# Reading an antibody interface with a PadR-family regulator, substitution by substitution

The starting design was an antibody Fv modelled against a PadR N-terminal domain-containing transcription regulator from Bacillales. Every structure and outcome here was predicted by computer, with none measured in an experiment.

Target: MPRNDTIELGELTDSMLYILLALTEARHGYLIMQFVEELTNGRIKIGPASMYTIIKKLVNAQLIDPIDGDGKQKRYVITGQGRALVAEDLKRRQAIVDDARFILDGEGHR

Starting design: VH: QVQLVQSGAEVKKPGASVKVSCKAFGYTFTSYDMHWVRQAPGQGLEWVGWIFIDEGSTNYAQKFQGRVTMTRDTSISTAYMELSRLRSDDTAVYYCARSPILSFALDIWGQGTMVTVSS VL: DIQMTQSPSSVSASVGDRVTIACRASESINKLLNWYQQRPGKAPQLLIYAASNLESGVPSRFSGSGSGTDFTLTINSLQPEDFATYYCQQSFSSRLTFGGGTKLEIK

In silico complex, binder last:
């Protein structure tokens, strides 16, 4: 049964977020794995099967578009909706970091 | 002050190419996308494409795919749009306009470059 | 590509009037819609981003609203400098498209 797959604020996994960030510029699919591993100094490694599964979800959610490639491989690029969701998700994550620092750094005690 | 300054007007014959430049001032050139938007005389705005300035990757409107090339030279903070195989309906004012990487709001525009294609 | 339809194509109004300009997208674009003003002989200028946020320096007589497919730009108490052409533009997809424009003329 086909259905409309949307991804809402707070539903971006870390891997989804890094793939969206990698696609702020147009890339072939396999370059995404390399970019994320280099960016995170190896903390995040996305395997090929997971990466293409996530790409399919992100395309279906209209967060990325496939576009004309150079030769046999499609490139992908983030949409304006994807950019907006990343921006909102970064604000959400920063608020969480700020809350944690307030508690753990002793801002709320003596 | 933040501004975009474009090259001067061009007159071309059908079949030729034109390359328009757009020099950025007053901001970090590599932190923004650059878009090109054209406007034929008496007509509306038509998006041509964008270039991600930092890495140089591009995305073009379908009707221009194969005829347009967008490039940049980060050492002189300048973006370029080249349109080939010109025809009379390419006569338009060509604008460059920047946007923040996380939005497609075109917040600063160049003054426009008139390109006239006539026999 | 997402088609943007503006209405009306032109409107005549007097200084002090309230004017509403409509923009419709061919599919939902959430709130990712921008408005531009273009005075004769000048480059466009951003007025409103993300449907309802005024760009810095834009007078408060301008407002935007809408979500999904239907959007409006409202100008309260028109001033002489507001006689211009107005364009909407979707920022939802990876390829931008503009509406056809609405020319606001002095009555």
């Amino acid at each position: 049964m086909p259905r409309n797959d949307t991804i809402e604020l707070g539903e971006l996994t870390d891997s989804m977020l890094y793939i969206l960030l990698a696609l702020t510029e147009a890339r072939h699919g396999y370059l995404i794995m390399q970019f994320v591993e280099e960016l995170t100094n190896g903390r995040i490694k996305i395997g090929p099967a997971s990466m293409y599964t996530i790409i399919k979800k992100l395309v279906n959610a209209q967060l990325i578009d496939p576009i004309d490639g150079d030769g046999k491989q499609k490139r992908y690029v983030i949409t304006g909706q994807g950019r907006a969701l990343v921006a909102e998700d970064l604000k959400r994550r920063q608020a969480i970091v700020d809350d944690a620092r307030f508690i753990l750094d002793g801002e709320g005690h003596r | 002050q933040v501004q975009l300054v474009q090259s001067g007007a061009e007159v071309k014959k059908p079949g030729a190419s034109v390359k328009v430049s757009c020099k950025a001032f007053g901001y970090t050139f590599t932190s923004y996308d650059m878009h090109w938007v054209r406007q034929a005389p008496g007509q509306g705005l038509e998006w041509v494409g964008w270039i991600f300035i930092d890495e140089g990757s591009t995305n073009y409107a379908q009707k221009f795919q194969g005829r347009v090339t967008m490039t940049r030279d980060t050492s002189i903070s300048t973006a370029y749009m080249e349109l080939s195989r010109l025809r009379s309906d390419d006569t338009a004012v060509y604008y460059c306009a920047r946007s923040p990487i996380l939005s497609f709001a075109l917040d600063i525009w160049g003054q426009g470059t008139m390109v006239t294609v006539s026999s | 590509d997402i088609q943007m339809t503006q209405s009306p194509s032109s409107v005549s109004a007097s200084v002090g009037d309230r004017v509403t300009i409509a923009c419709r997208a061919s599919e939902s674009i959430n709130k990712l819609l921008n408005w531009y003003q273009q005075r004769p002989g000048k480059a466009p200028q951003l007025l409103i981003y993300a449907a309802s946020n005024l760009e810095s320096g834009v007078p408060s007589r301008f407002s935007g609203s809408g979500s999904g497919t239907d959007f409006t730009l409202t100008i309260n108490s028109l001033q002489p400098e507001d006689f211009a052409t107005y364009y909407c533009q979707q920022s939802f997809s990876s390829r931008l498209t503009f509406g056809g424009g609405t020319k606001l003329e002095i009555k």

Numbering runs sequentially along each chain, without an antibody scheme. The light chain sat against the target helix bearing Gly80, Gln81 and Ala84, and also reached Gln62 and Asp65. The heavy chain's CDR-H3 loop lay along that helix by target Arg83 and Ala87, while CDR-H2 faced target Glu25, Ala26 and Val77. Each variant was built from the best design so far, called the reference, and compared with it.

## 1. Heavy-chain Leu102Ile + light-chain Ser94Thr

Heavy-chain Leu102 rested against target Ala87, and light-chain Ser94 hydrogen-bonded to target Asp65. With these substitutions, the binder's predicted hold loosened sharply. No reliable pose emerged. Both new side chains branch next to the backbone and may have crowded the interface, but neither could be blamed individually.

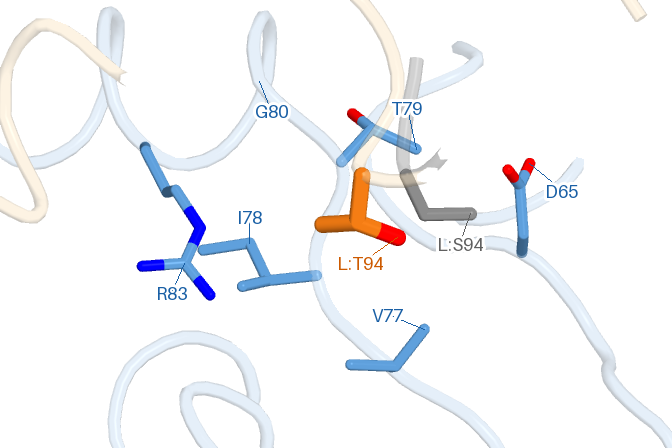
Light-chain Ser94Thr, overlaid on the reference pose near target Asp65 and Thr79, with the old side chain gray, the new one orange and target residues blue. In every panel, a dashed line is a polar contact in that particular model; some don't hold up in repeat predictions, and the text doesn't count them.

## 2. Heavy-chain Phe52Asn + Ala105Thr

Heavy-chain Phe52 lay against target Glu25, while Ala105 had no steady target contact. Once the pair was introduced, the modelled interaction weakened greatly. The antibody could not be placed with confidence, leaving no contacts to explain the loss.

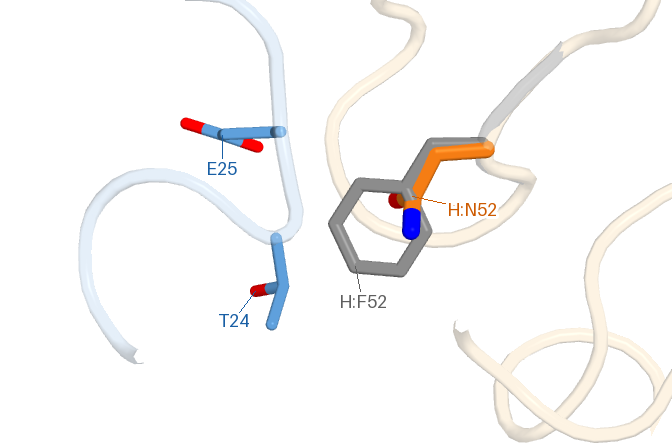
Heavy-chain Phe52Asn, overlaid on the reference pose beside target Thr24 and Glu25.

## 3. Light-chain Phe92Leu

Light-chain Phe92 nestled against target Gln62 and Gln81, and its backbone hydrogen-bonded to those of Gly80 and Gln81. What the substitution did was reduce predicted binding. The resulting pose was uncertain. Leucine is still hydrophobic, so the ring's broad, flat face was probably what suited the two glutamines.

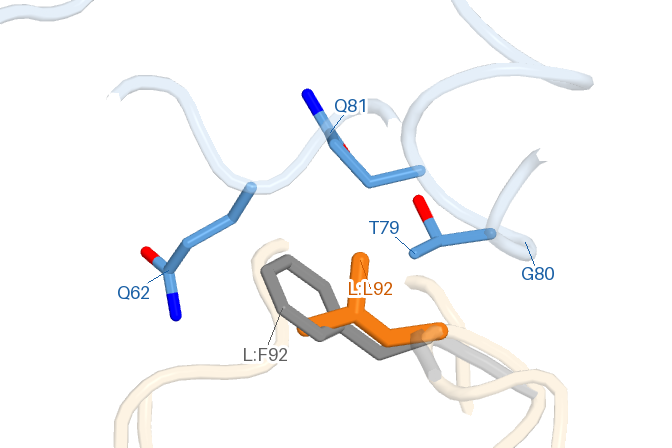
Light-chain Phe92Leu, overlaid on the reference pose among target Gln62, Gly80 and Gln81.

## 4. Light-chain Asn30Thr + Leu32Lys

In CDR-L1, Asn30 hydrogen-bonded to target Gln81, and Leu32 leaned on target Gln81 and Ala84. Once these substitutions were made, the computed interaction was badly undermined, and no dependable pose remained. Threonine may have missed the hydrogen bond, or lysine may have put a charge where nonpolar packing was needed.

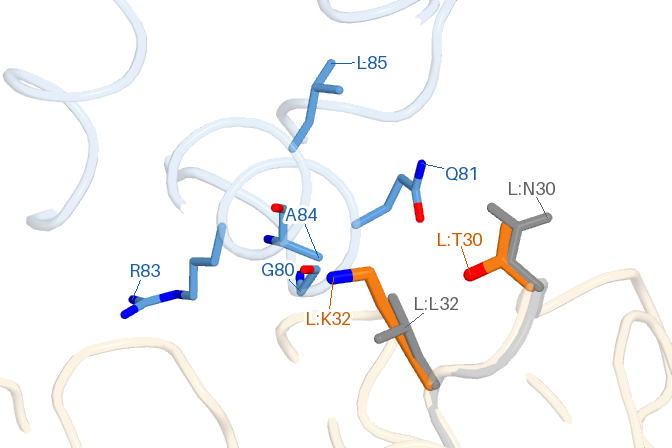
Light-chain Asn30Thr + Leu32Lys, overlaid on the reference pose near target Gln81 and Ala84.

## 5. Heavy-chain Phe52His + light-chain Phe92Leu

Heavy-chain Phe52 touched target Glu25, and light-chain Phe92 covered target Gln62 and Gln81. With both replaced, the predicted grip became far looser, and the binding geometry was unresolved. Phe92Leu alone had cost less, suggesting that histidine added to the damage in this pairing.

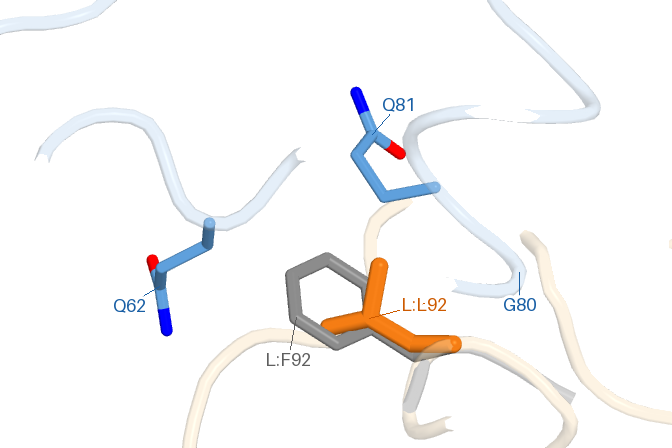
Light-chain Phe92Leu, superimposed on the reference pose by target Gln62, Gly80 and Gln81.

## 6. Heavy-chain Glu55Gly

In CDR-H2, Glu55 pressed against target Glu25, bringing two negative charges together. Once glycine was introduced, the predicted interaction strengthened, and this variant became the reference. Gly55 only grazed Glu25. Relief from charge repulsion was the likely benefit, though a more flexible backbone may also have helped.

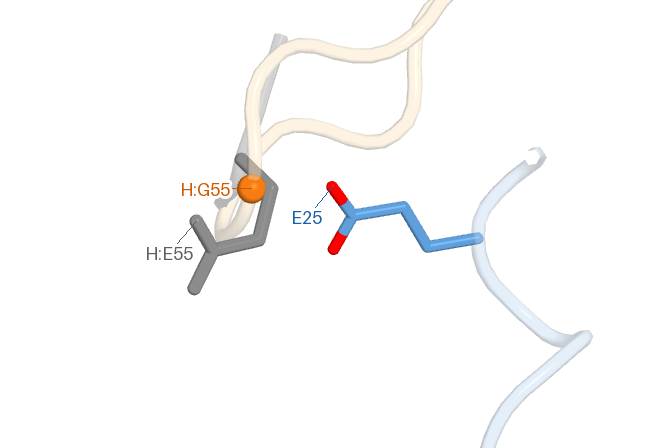
Heavy-chain Glu55Gly beside target Glu25.

## 7. Heavy-chain Ala105Thr + light-chain Ser91Ala

Heavy-chain Ala105 lacked a steady target contact, and light-chain Ser91 just brushed target Gly80 and Gln81. What this pair did was boost modelled binding, so both substitutions were carried forward.

Neither new residue engaged the target more than before, although light-chain Ser94 now rested against target Thr79. A small adjustment of the loops was plausible, but the direct contacts did not explain the gain. Ala105Thr had also appeared in variant 2, so it was evidently not harmful in every setting.

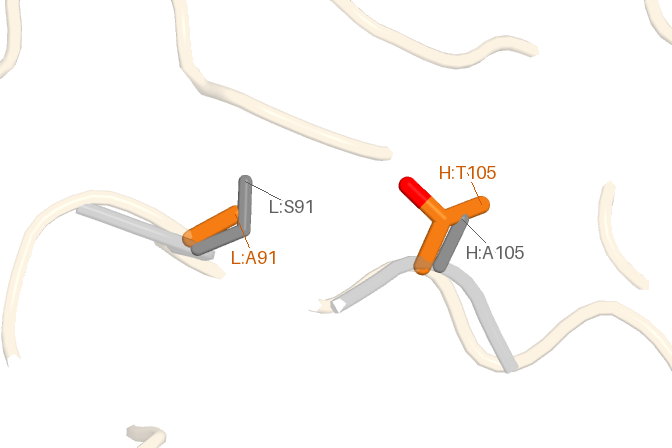
Heavy-chain Ala105Thr + light-chain Ser91Ala, with no target residue close enough to be drawn.

## 8. Heavy-chain Asp33Leu + Ile101Ala

Heavy-chain Asp33 formed a salt bridge with target Arg83. Ile101 hydrogen-bonded to that arginine through its backbone and also touched target Thr24. Once both were replaced, the predicted interaction was severely undermined, with no trustworthy pose. Losing the charge pair, adding a greasy side chain beside arginine, or shrinking Ile101 could each have contributed.

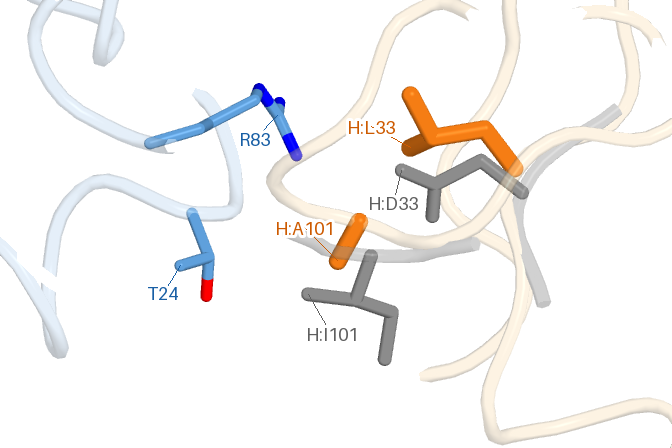
Heavy-chain Asp33Leu + Ile101Ala, overlaid on the reference pose near target Thr24 and Arg83.

## 9. Light-chain Ser94Arg

Light-chain Ser94 hydrogen-bonded to target Asp65 and fitted against both it and Thr79. With arginine there, the computed hold loosened drastically, and the antibody found no clear placement. Arginine near aspartate looks attractive on paper, but this site probably had little room to spare. That reading also fitted the threonine in variant 1.

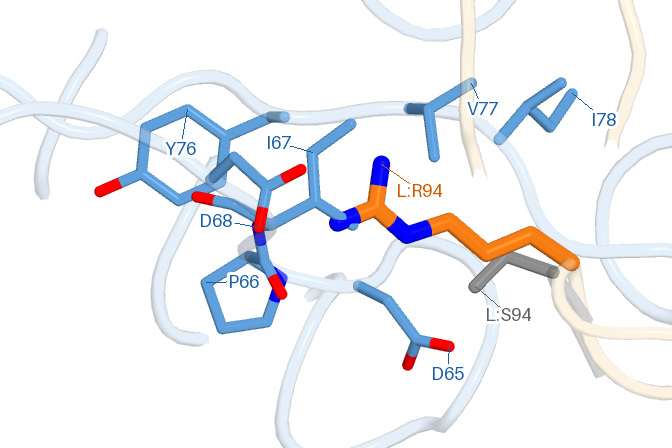
Light-chain Ser94Arg, overlaid on the reference pose near target Asp65, Ile67 and Val77.

## 10. Heavy-chain Phe52Ala + Leu102Arg

Heavy-chain Phe52 lay on target Glu25, and Leu102 on target Val86 and Ala87. Once these substitutions were introduced, the modelled interaction strengthened, giving a new reference.

Arg102 hydrogen-bonded to the backbone of target Thr24 and stretched along Thr24, Ile78 and Arg83. Ala52 scarcely reached target Glu25, which now hydrogen-bonded to the backbones of heavy-chain Gly55 and Ser57. Elsewhere in the heavy chain, Asp33 lost its salt bridge, Ser57 and Ile101 lost their packing against target Glu25 and Thr24 respectively, and Asp54 came close to the like-charged Glu25.

Arginine's reach and the room left by alanine may together have let the loops settle differently, though their contributions could not be separated. The result also showed that the ring removed in variants 2 and 5 was not indispensable at position 52.

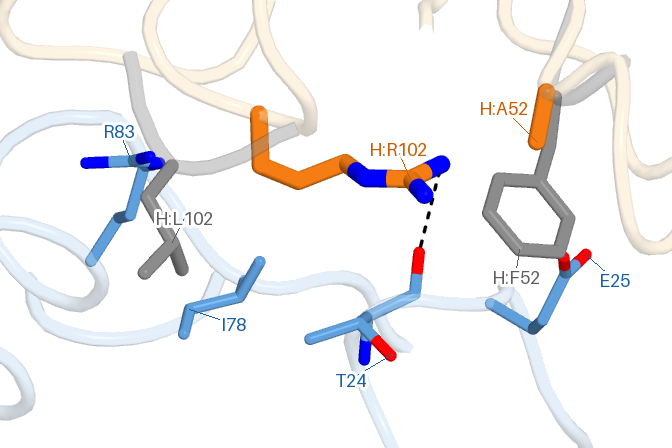
Heavy-chain Phe52Ala + Leu102Arg near target Thr24, Glu25, Ile78 and Arg83, with the earlier binder laid onto this variant's pose.

## 11. Heavy-chain Ser103Arg + Phe104Asn

In CDR-H3, Ser103 touched target Arg83, and Phe104 covered target Thr79 and Gly80. What the pair did was cut predicted binding steeply. No convincing pose was found. A new positive charge beside Arg83 and the loss of a ring over the helix were both plausible causes.

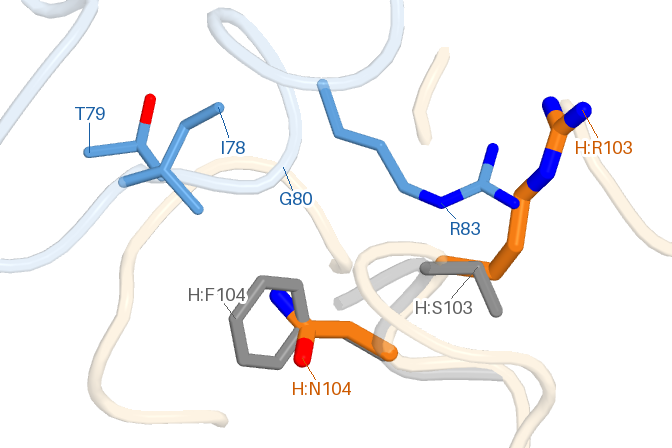
Heavy-chain Ser103Arg + Phe104Asn, overlaid on the reference pose near target Thr79, Gly80 and Arg83.

## 12. Light-chain Asn30Asp

Light-chain Asn30 hydrogen-bonded to target Gln81. Once the substitution was made, the computed interaction was greatly undermined, and the pose became uncertain. Aspartate has nearly the shape of asparagine, but it is charged and its side chain cannot donate a hydrogen bond. The neutral amide probably mattered, consistent with variant 4.

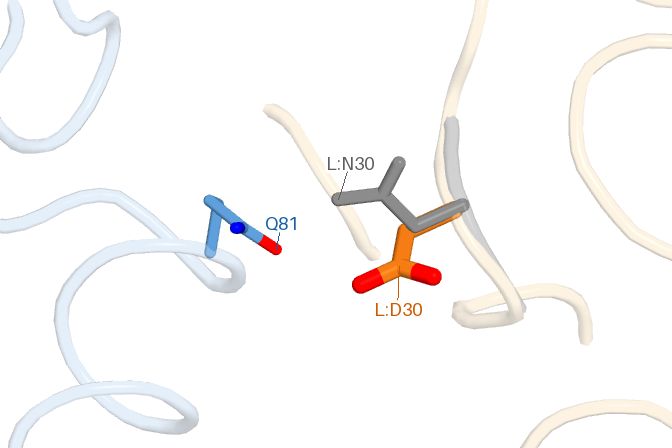
Light-chain Asn30Asp, overlaid on the reference pose beside target Gln81.

## 13. Heavy-chain Asp54Arg

Since variant 10, heavy-chain Asp54 had sat near the negative charge of target Glu25. With arginine in its place, the predicted hold tightened, and this variant became the reference.

Arg54 made only glancing contact with Glu25, so the likely benefit was removing repulsion, as no salt bridge appeared. Heavy-chain Ser57, Ile101 and Phe104 regained packing against target Glu25, Thr24 and Arg83 respectively. Meanwhile, heavy-chain Arg102 lost its contacts with target Thr24 and Ile78, suggesting that these were dispensable.

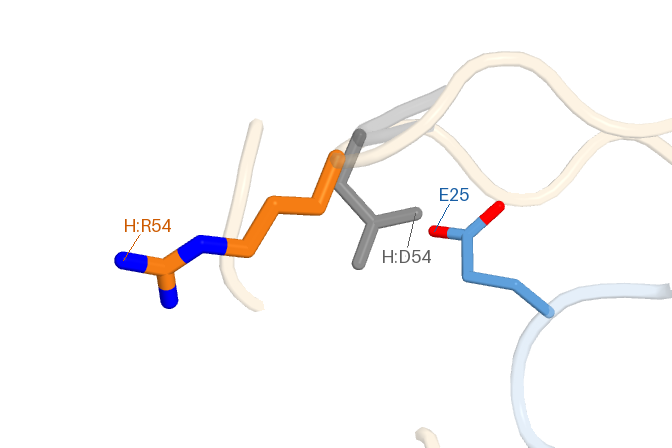
Heavy-chain Asp54Arg near target Glu25.

## 14. Light-chain Leu32Ser

Light-chain Leu32 rested on target Gln81 and Ala84. Once serine was introduced, the modelled interaction weakened dramatically, leaving no reliable placement. A small polar side chain probably could not cover this face of the helix. Together with the lysine in variant 4, that pointed to a need for nonpolar bulk.

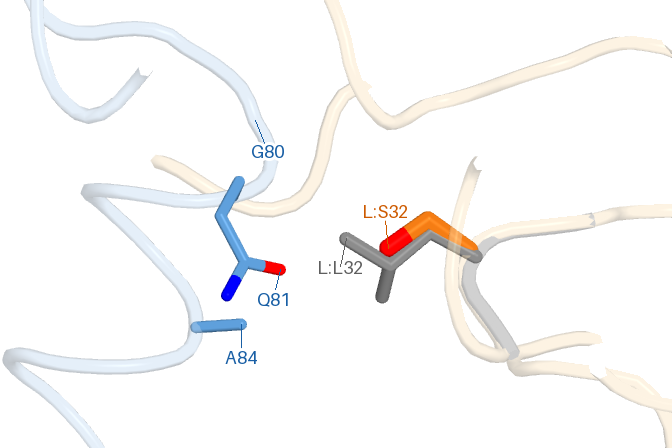
Light-chain Leu32Ser, overlaid on the reference pose near target Gly80, Gln81 and Ala84.

## 15. Heavy-chain Ile101Tyr

Heavy-chain Ile101 touched target Thr24 and hydrogen-bonded through its backbone to target Arg83. What tyrosine did, basically, was leave predicted binding as it was, so the reference stood. Tyr101 lost the Thr24 contact but kept the backbone bond, which may explain why such a different side chain was tolerated.

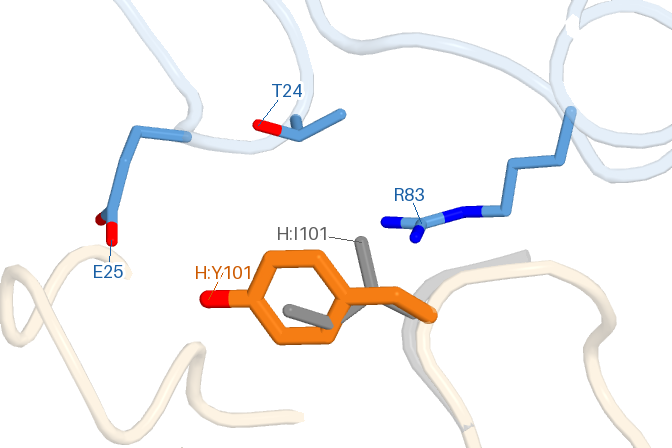
Heavy-chain Ile101Tyr near target Thr24, Glu25 and Arg83.

## 16. Heavy-chain Phe104Trp

Heavy-chain Phe104 lay against target Gly80 and Arg83. Once the substitution was made, the computed interaction stayed about level with the reference, which was retained. Trp104 kept the Arg83 contact but not the one with Gly80, suggesting that a larger aromatic could serve without adding anything.

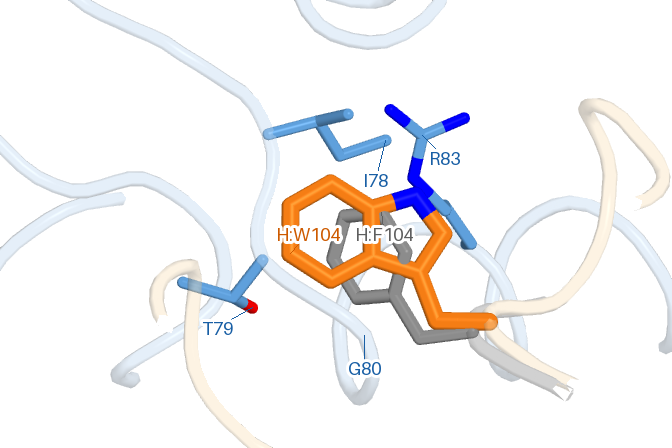
Heavy-chain Phe104Trp near target Ile78, Thr79, Gly80 and Arg83.

## The overall best design

Variant 13 was the best, with a confidently modelled interface and far better predicted binding than the start. It carried heavy-chain Phe52Ala + Asp54Arg + Glu55Gly + Leu102Arg + Ala105Thr and light-chain Ser91Ala.

Final design: VH: QVQLVQSGAEVKKPGASVKVSCKAFGYTFTSYDMHWVRQAPGQGLEWVGWIAIRGGSTNYAQKFQGRVTMTRDTSISTAYMELSRLRSDDTAVYYCARSPIRSFTLDIWGQGTMVTVSS VL: DIQMTQSPSSVSASVGDRVTIACRASESINKLLNWYQQRPGKAPQLLIYAASNLESGVPSRFSGSGSGTDFTLTINSLQPEDFATYYCQQAFSSRLTFGGGTKLEIK

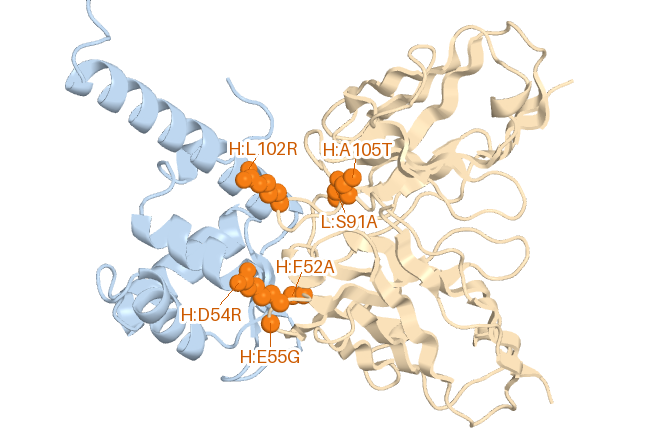
The whole final complex, with the target pale blue, the binder pale orange and side chains that differ from the start as orange spheres.

## What this target wants from a binder

The predictions favored a closely fitted light chain around target Gln81 and Asp65: a neutral amide at position 30, nonpolar bulk at 32, an aromatic ring at 92 and a small hydrogen-bonding serine at 94. A single substitution at any of these was enough to lower predicted binding, even the conservative-looking Asn30Asp and Phe92Leu.

In the heavy chain, they favored an aromatic at 104 and a backbone hydrogen bond from 101 to target Arg83, with either isoleucine or tyrosine at 101. Alanine at 52 with arginine at 102 was supported only as a pair, as was threonine at 105 with light-chain Ala91.

The features to avoid, according to the predictions, were acidic side chains at heavy-chain 54 and 55 facing target Glu25, a negative charge at light-chain 30, and a bulky residue at light-chain 94, even one whose charge complemented the target.